An exposed isoleucine on a strand of YhbY, a bacterial RNA-binding protein involved in ribosome assembly, marked the site for a 94-residue minibinder. A glycine and a methionine lay close by, and around them stood lysines and arginines from the target's strands and helices.

Target sequence: MRSLTGKQKRHLRGLGHHLNPVVQMGQKGTSEPLVLKVRHELRAHELIKIRVSSDCKASAKEAGAALAEQCDAQLVQVIGRMVLLYRGRTTDPEIELP

Starting binder sequence: SEEEQRAAENFMARAIRQLSRRLQREVRRLQGGTGVFDRRIAERAFERLKRETIADAYRENPEEGRLVTEAELEEDLENYRENALEDAEDALEN

The predicted pose of the binder on its target:
């Protein structure tokens, strides 16, 4: 898995500002059904936002890191309870990285 | 509520952007002559600018600030530290 450059992270953070969360992590944390859902969304959109419920025991930073690892994705940003994840497609990419 | 969560997120994101911009300017001011990034100097600047940015955020946006504790804002700014330092180093080289 290739690390993002600082410029690439800045680009993705800009794109992610307007995203609404498409997945919510609840009290069960990084369950297998959640991980599968996140992988599905990443294949569909490459860059997605996830809300970590206040009921979740893990912090948003901890949850984001775990999801990134389990989904083979990059953790782009954490703000409050929101996590921005990126996984670029090698074929038919949606997002062009600088 | 969703509106309140979005407002809180916007408040924190605005503070993060301001801190990053301030750090980039300060690192260029302190280290632009040599163009060599000294992390310890930048981290000292980060600590000072973090506190100034927190104070400014609440002064400039008091209504949105009621949705976010100072501890929560400081935690988000700390989570951004490595990104801010990377951005400042990149900006110094350009």
């Amino acid at each position: 898995m290739r690390s993002l450059t600082g410029k690439q992270k800045r680009h993705l953070r800009g794109l992610g500002h307007h995203l609404n969360p498409v997945v919510q992590m609840g009290q069960k944390g990084t369950s297998e059904p959640l991980v599968l859902k996140v992988r599905h969304e990443l294949r569909a959109h490459e860059l997605i936002k996830i809300r970590v419920s206040s009921d979740c025991k893990a912090s948003a930073k901890e949850a984001g890191a775990a999801l990134a690892e389990q989904c083979d994705a990059q953790l782009v940003q954490v703000i409050g309870r929101m996590v921005l994840l990126y996984r670029g497609r090698t074929t038919d990419p949606e997002i062009e990285l600088p | 509520s969703e509106e309140e969560q979005r407002a809180a997120e916007n408040f924190m994101a605005r503070a993060i952007r301001q801190l990053s911009r301030r750090l980039q300017r300060e690192v260029r001011r302190l280290q632009g002559g040599t163009g060599v990034f000294d992390r310890r100097i930048a981290e000292r600047a980060f600590e000072r600018l973090k506190r100034e940015t927190i104070a400014d955020a609440y002064r400039e946006n008091p209504e949105e600030g009621r949705l976010v504790t100072e501890a929560e804002l400081e935690e988000d700014l700390e989570n951004y530290r490595e990104n801010a330092l990377e951005d400042a180093e990149d900006a110094l080289e350009n």

All structures and binding outcomes described here were computed, and none was measured.

The starting binder met the target with two helices. On helix 1, its E9, M12 and I16 faced the target's K49, I79, G80 and M82. On helix 4, its D76 and N79 rested against target I79 and K61, respectively, while its Y80, E86, D87 and D90 faced the target's basic trio of K9, R10 and R13. Each round altered the parent sequence, meaning the best design up to that point.

## Round 1: I16A

Relative to the parent sequence, I16A made the design a far poorer predicted binder. The binder's I16 had rested against target I79, and with alanine the model found no reliable binding pose. Alanine is probably too short to preserve this hydrophobic contact, which would shield both side chains from water. I16 was retained.

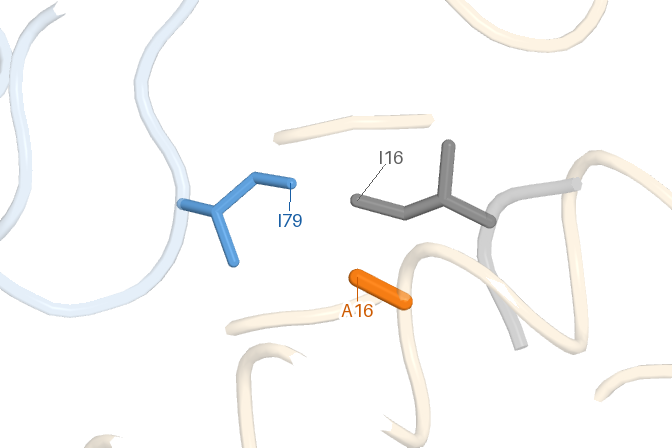
I16A is shown beside target I79, with the old side chain in gray, the new one in orange and the target in blue. Dashes in these pictures mark polar contacts in a single prediction; only those that persist from model to model count as bonds in the text.

## Round 2: N79Y/D90W

The N79Y/D90W variant, set against the parent sequence, was predicted to bind much more weakly. Binder N79 had leaned on target K61, and binder D90 had formed a salt bridge with target R10. With two bulky aromatics in their place, the binder could not be positioned with confidence. Either substitution or both could have been responsible, and neither was kept.

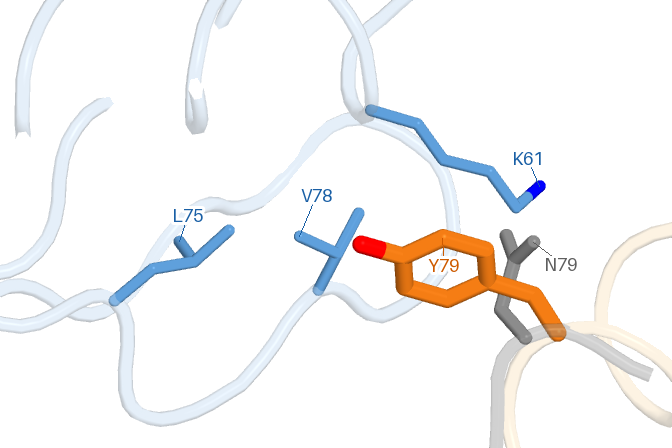
N79Y is shown with target K61, L75 and V78.

## Round 3: N10S

Variant N10S was predicted to preserve affinity. Neither asparagine nor serine at this helix 1 position held a lasting contact with the target, which likely explains why one small polar residue could stand in for another. The parent sequence kept N10.

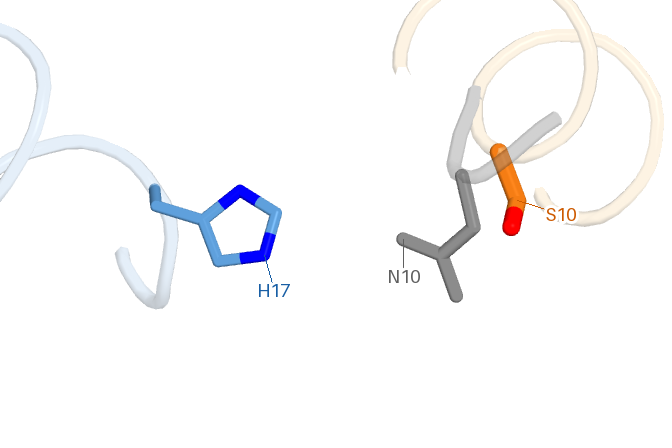
N10S is shown with target H17.

## Round 4: D76T

Compared with the parent sequence, D76T gave a better binder in the model. Threonine, like aspartate, sat against target I79 and hydrogen-bonded to the backbone of target G80. Elsewhere, binder Q5 came into contact with target R51. The unchanged local contacts did not explain the gain, although an uncharged side chain with a methyl group may suit a hydrophobic neighbor better. D76T was carried forward.

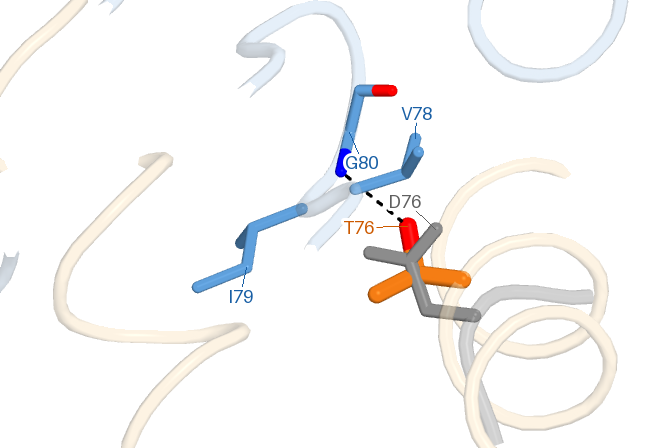
D76T is shown with target V78, I79 and G80.

## Round 5: N79V

Against the new parent sequence, N79V was a much weaker predicted binder. Valine maintained the asparagine's contact with target K61 and added one with target V78, so the contacts alone did not account for the drop. A polar amide may suit the surroundings of the lysine better, and valine is generally a poor helix former. The binder kept N79.

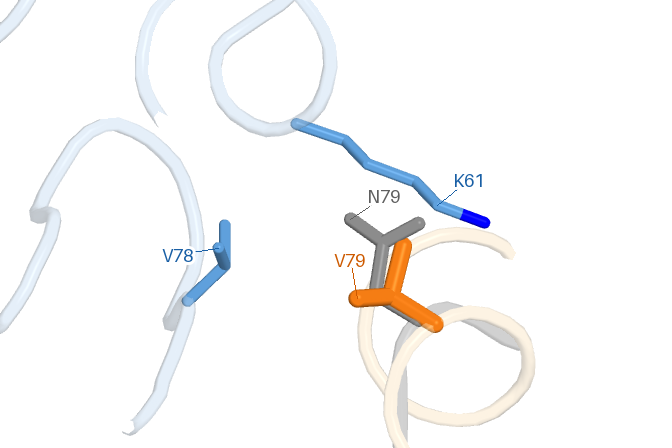
N79V is shown with target K61 and V78.

## Round 6: E9D

Variant E9D was computed to lower affinity sharply. Binder E9 had paired with target K49 and lain against target M82, whereas the aspartate variant had no dependable pose. Aspartate carries the same charge on a chain one methylene shorter, suggesting that reach mattered here. The substitution was dropped.

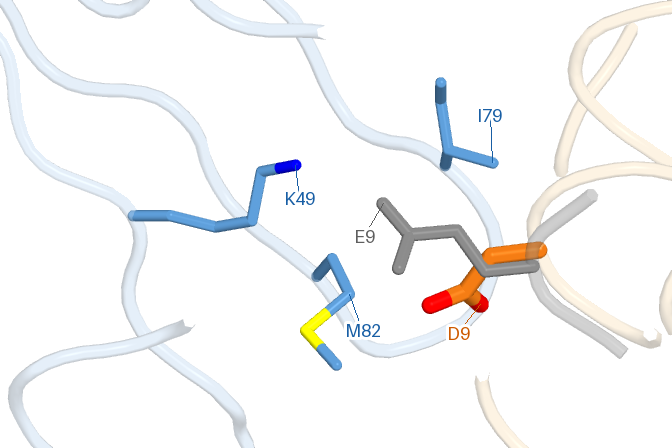
E9D is shown with target K49, I79 and M82.

## Round 7: D90A

Relative to the parent sequence, D90A made the design a poorer predicted binder. The aspartate had lain against target R10 and formed a salt bridge with it, while alanine made no sustained contact. Binder M12 picked up a contact with target I79, but this apparently did not offset the lost charge pair. D90 stayed.

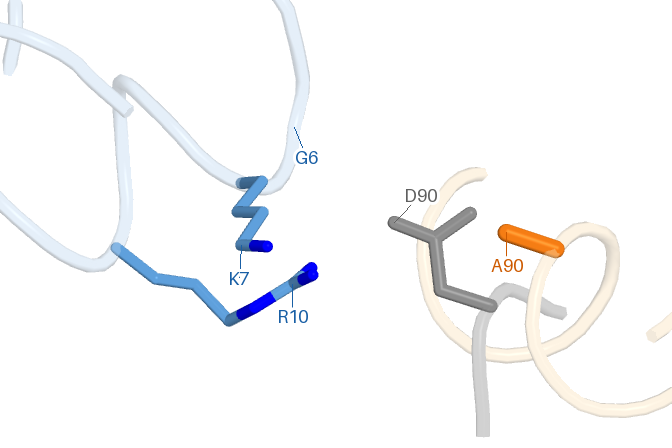
D90A is shown with target G6, K7 and R10.

## Round 8: E9Y

The E9Y variant, set against the parent sequence, was predicted to bind far more strongly. Tyrosine exchanged the salt bridge to target K49 for a hydrogen bond and pressed against target K49, I79 and M82, although binder Q5 lost its contacts with target R51. A ring that covers hydrophobic surface while offering a hydroxyl to the lysine seemed well matched to this mixed patch. E9Y joined D76T in the parent sequence.

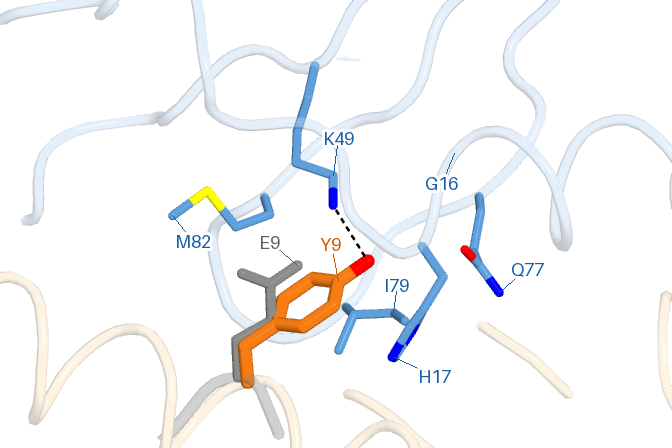
E9Y is shown with target residues including H17, K49, I79 and M82.

## Round 9: Q5E/N83D

Variant Q5E/N83D was predicted to enhance affinity. Both original amides had only grazed the target. Binder E5 now formed a salt bridge with target R51 and lay against R51 and M82, while binder D83 bridged to target K9 and R13. Binder Y80 lost its packing against R13. Better charge complementarity was the likely benefit, though the share of each substitution could not be separated. Both were carried forward.

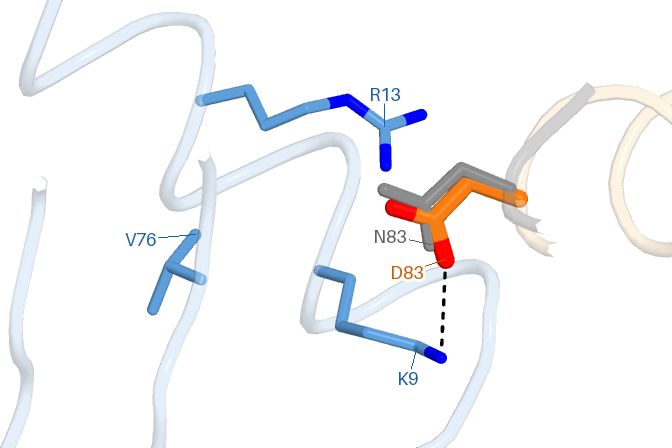
N83D is shown with target K9, R13 and V76.

## Round 10: Y9L/D90Y

Compared with the parent sequence, Y9L/D90Y gave a far poorer binder in the model. Leucine still met target I79 and M82 but lacked the tyrosine's contacts with target H17 and K49, including the hydrogen bond. Binder Y90 only brushed target R10, with no salt bridge. Binder E5 also lost its packing against target R51, and binder E86 its contacts with target G6. The cost could not be assigned to either substitution alone, and both were discarded.

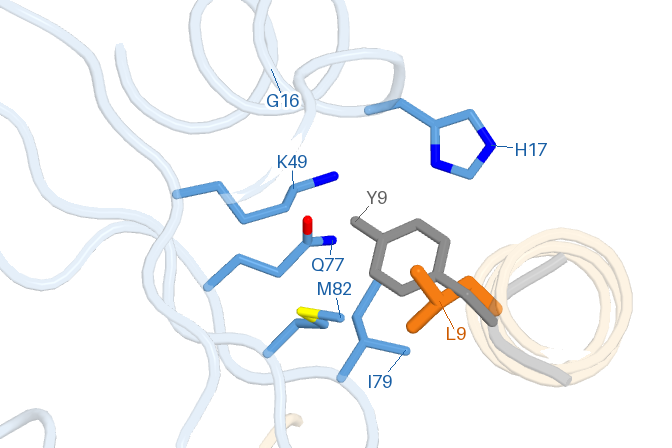
Y9L is shown with target residues including H17, K49, I79 and M82.

## Round 11: E89K

The E89K variant was predicted to bind about as well as the parent sequence. Neither side chain at this helix 4 position engaged the target consistently. That probably allowed a charge reversal even though the neighboring acids faced a basic surface. E89 was retained.

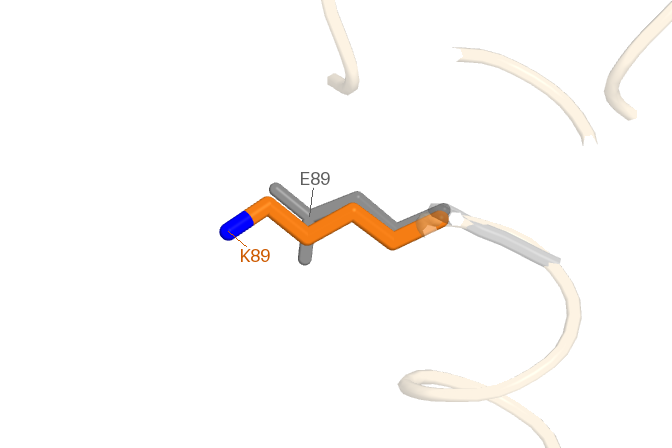
E89K is shown with no target residue close enough to be drawn.

## Round 12: Y9N

Variant Y9N was computed to be strongly affinity-lowering. Asparagine lost the contacts with target H17 and K49 and scarcely reached target I79 and M82. Although an amide can form hydrogen bonds, it apparently lacked the length and surface to replace the ring. Y9 stayed.

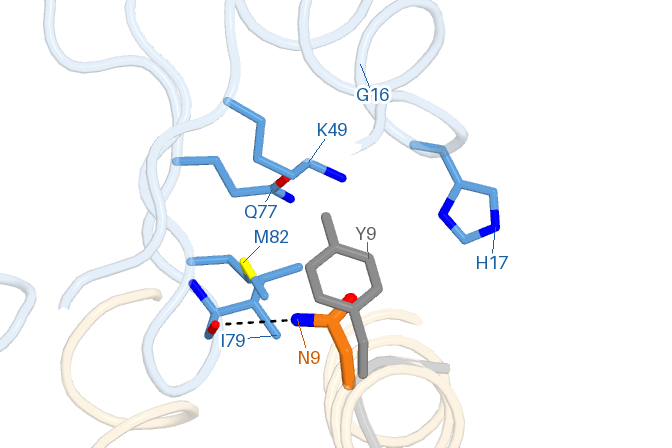
Y9N is shown with target residues including H17, K49, I79 and M82.

## Round 13: Y9D

Relative to the parent sequence, Y9D made the design a much poorer predicted binder. Of the tyrosine's partners, aspartate retained only target M82, and binder E5 lost its own contact with that methionine. No salt bridge to target K49 formed. As in round 6, a complementary charge seemed of little use on so short a side chain, and it was not kept.

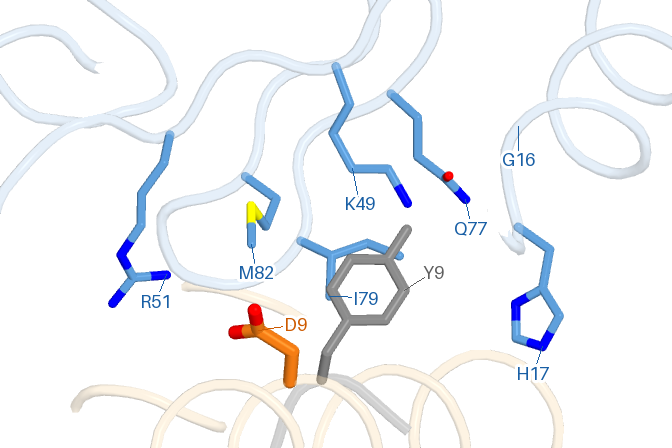
Y9D is shown with target residues including K49, R51, I79 and M82.

## Round 14: E86Q

The E86Q variant, set against the parent sequence, was an equivalent binder in the model. Binder E86 had formed a salt bridge with target K9, rested on target G6 and hydrogen-bonded to its backbone. Glutamine merely skimmed G6, so those interactions appeared to add little, perhaps because binder D83 also paired with K9. The parent sequence was unchanged.

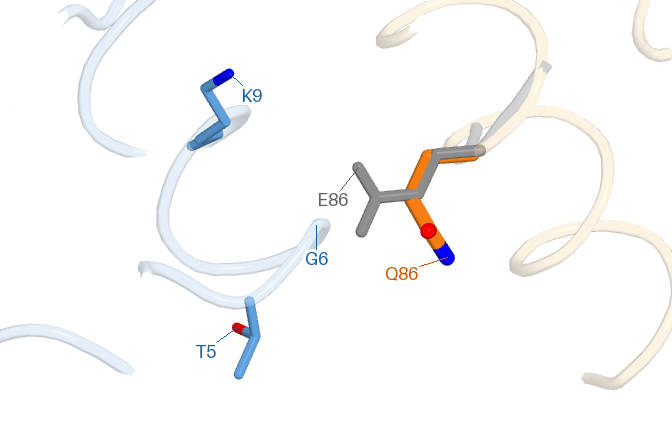
E86Q is shown with target T5, G6 and K9.

## Round 15: N79G/D90Y

Variant N79G/D90Y was predicted to lower affinity greatly. Glycine left only a faint contact with target K61, while tyrosine gave up the salt bridge to target R10 and just grazed target K7. Binder E86 also stopped resting on target G6. A helix loosened by glycine and a missing charge pair could each have contributed. Neither substitution was adopted.

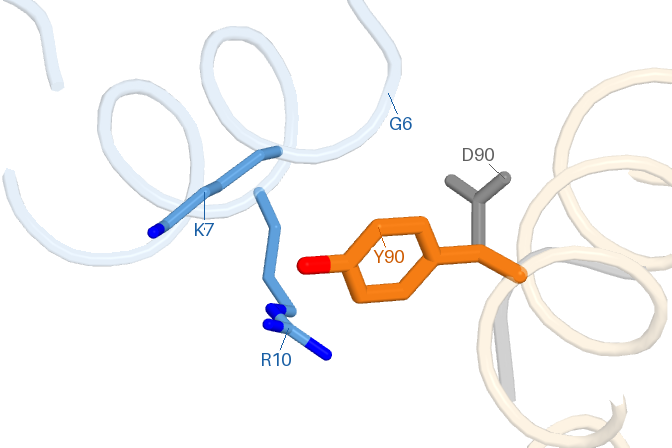
D90Y is shown with target G6, K7 and R10.

## Round 16: Y80W

Compared with the parent sequence, Y80W gave a poorer predicted binder. Tryptophan settled against target R13, which the tyrosine had hardly reached in this background, but binder E86 lost its packing against target G6. These contacts did not clearly explain the decline, though the larger ring may have disturbed the seating of helix 4. Y80 was retained.

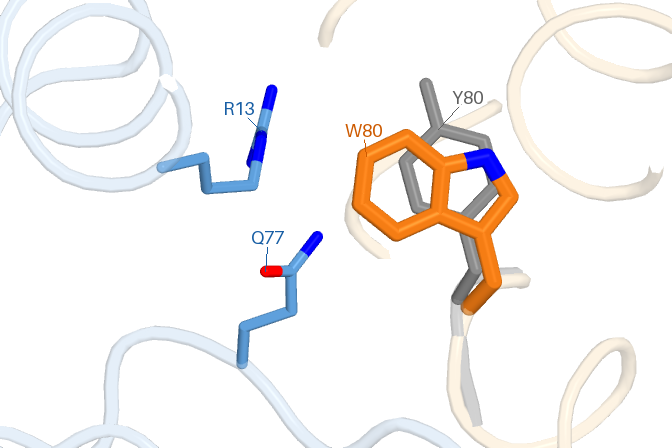
Y80W is shown with target R13 and Q77.

## Round 17: E86L

The E86L variant was predicted to bind about as strongly as the parent sequence. Leucine stayed against target G6 but made neither the backbone hydrogen bond nor the salt bridge to target K9. Together with E86Q, this suggested that the position did not need a charge. The parent sequence kept E86.

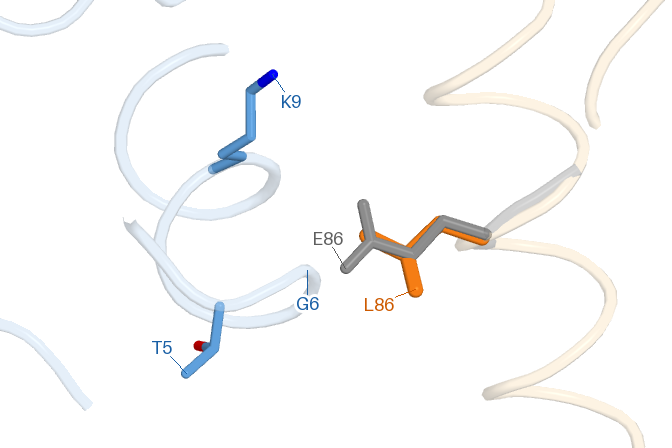
E86L is shown with target T5, G6 and K9.

## The final design and the target's preferences

The best design of the series carried Q5E/E9Y/D76T/N83D. It was predicted to bind far better than the starting sequence, and its interface was modelled with confidence.

Final binder sequence: SEEEERAAYNFMARAIRQLSRRLQREVRRLQGGTGVFDRRIAERAFERLKRETIADAYRENPEEGRLVTEAELEETLENYREDALEDAEDALEN

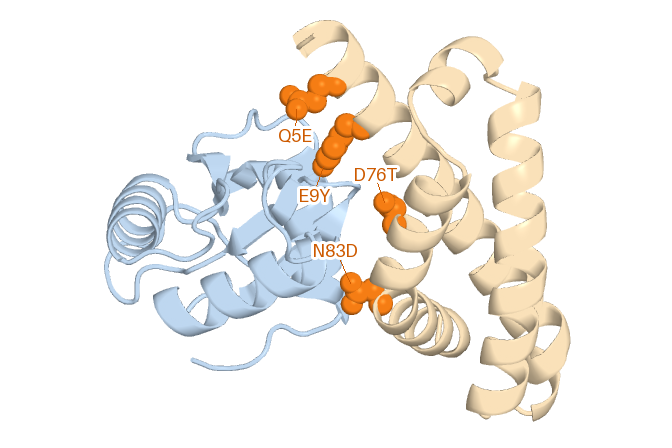
The final complex is shown with the target in pale blue, the binder in pale orange and the side chains that differ from the start as orange spheres.

The predictions favored a binder that covered target I79 and its neighbors. Tyrosine was the best residue tried at binder position 9, where it spanned target H17, K49, I79 and M82 and hydrogen-bonded to the lysine. Position 16 favored the hydrophobic bulk of isoleucine over alanine, and position 76 favored threonine over aspartate. Binder M12 completed this cover but was never varied.

Around that patch, the predictions favored acids facing the target's basic residues: binder D90 opposite target R10 and, tested only together, binder E5 opposite target R51 and binder D83 opposite target K9 and R13. Binder D87, also never varied, bridged target R10 and R13. Asparagine remained the preferred residue at binder position 79, beside target K61, while binder positions 10, 86 and 89 tolerated the substitutions tried.

On the binder, the changes to avoid were short side chains at position 9, alanine at 16 or 90, valine at 79 and tryptophan at 80. Every pair of substitutions that placed an aromatic at position 90 was also predicted to weaken binding greatly.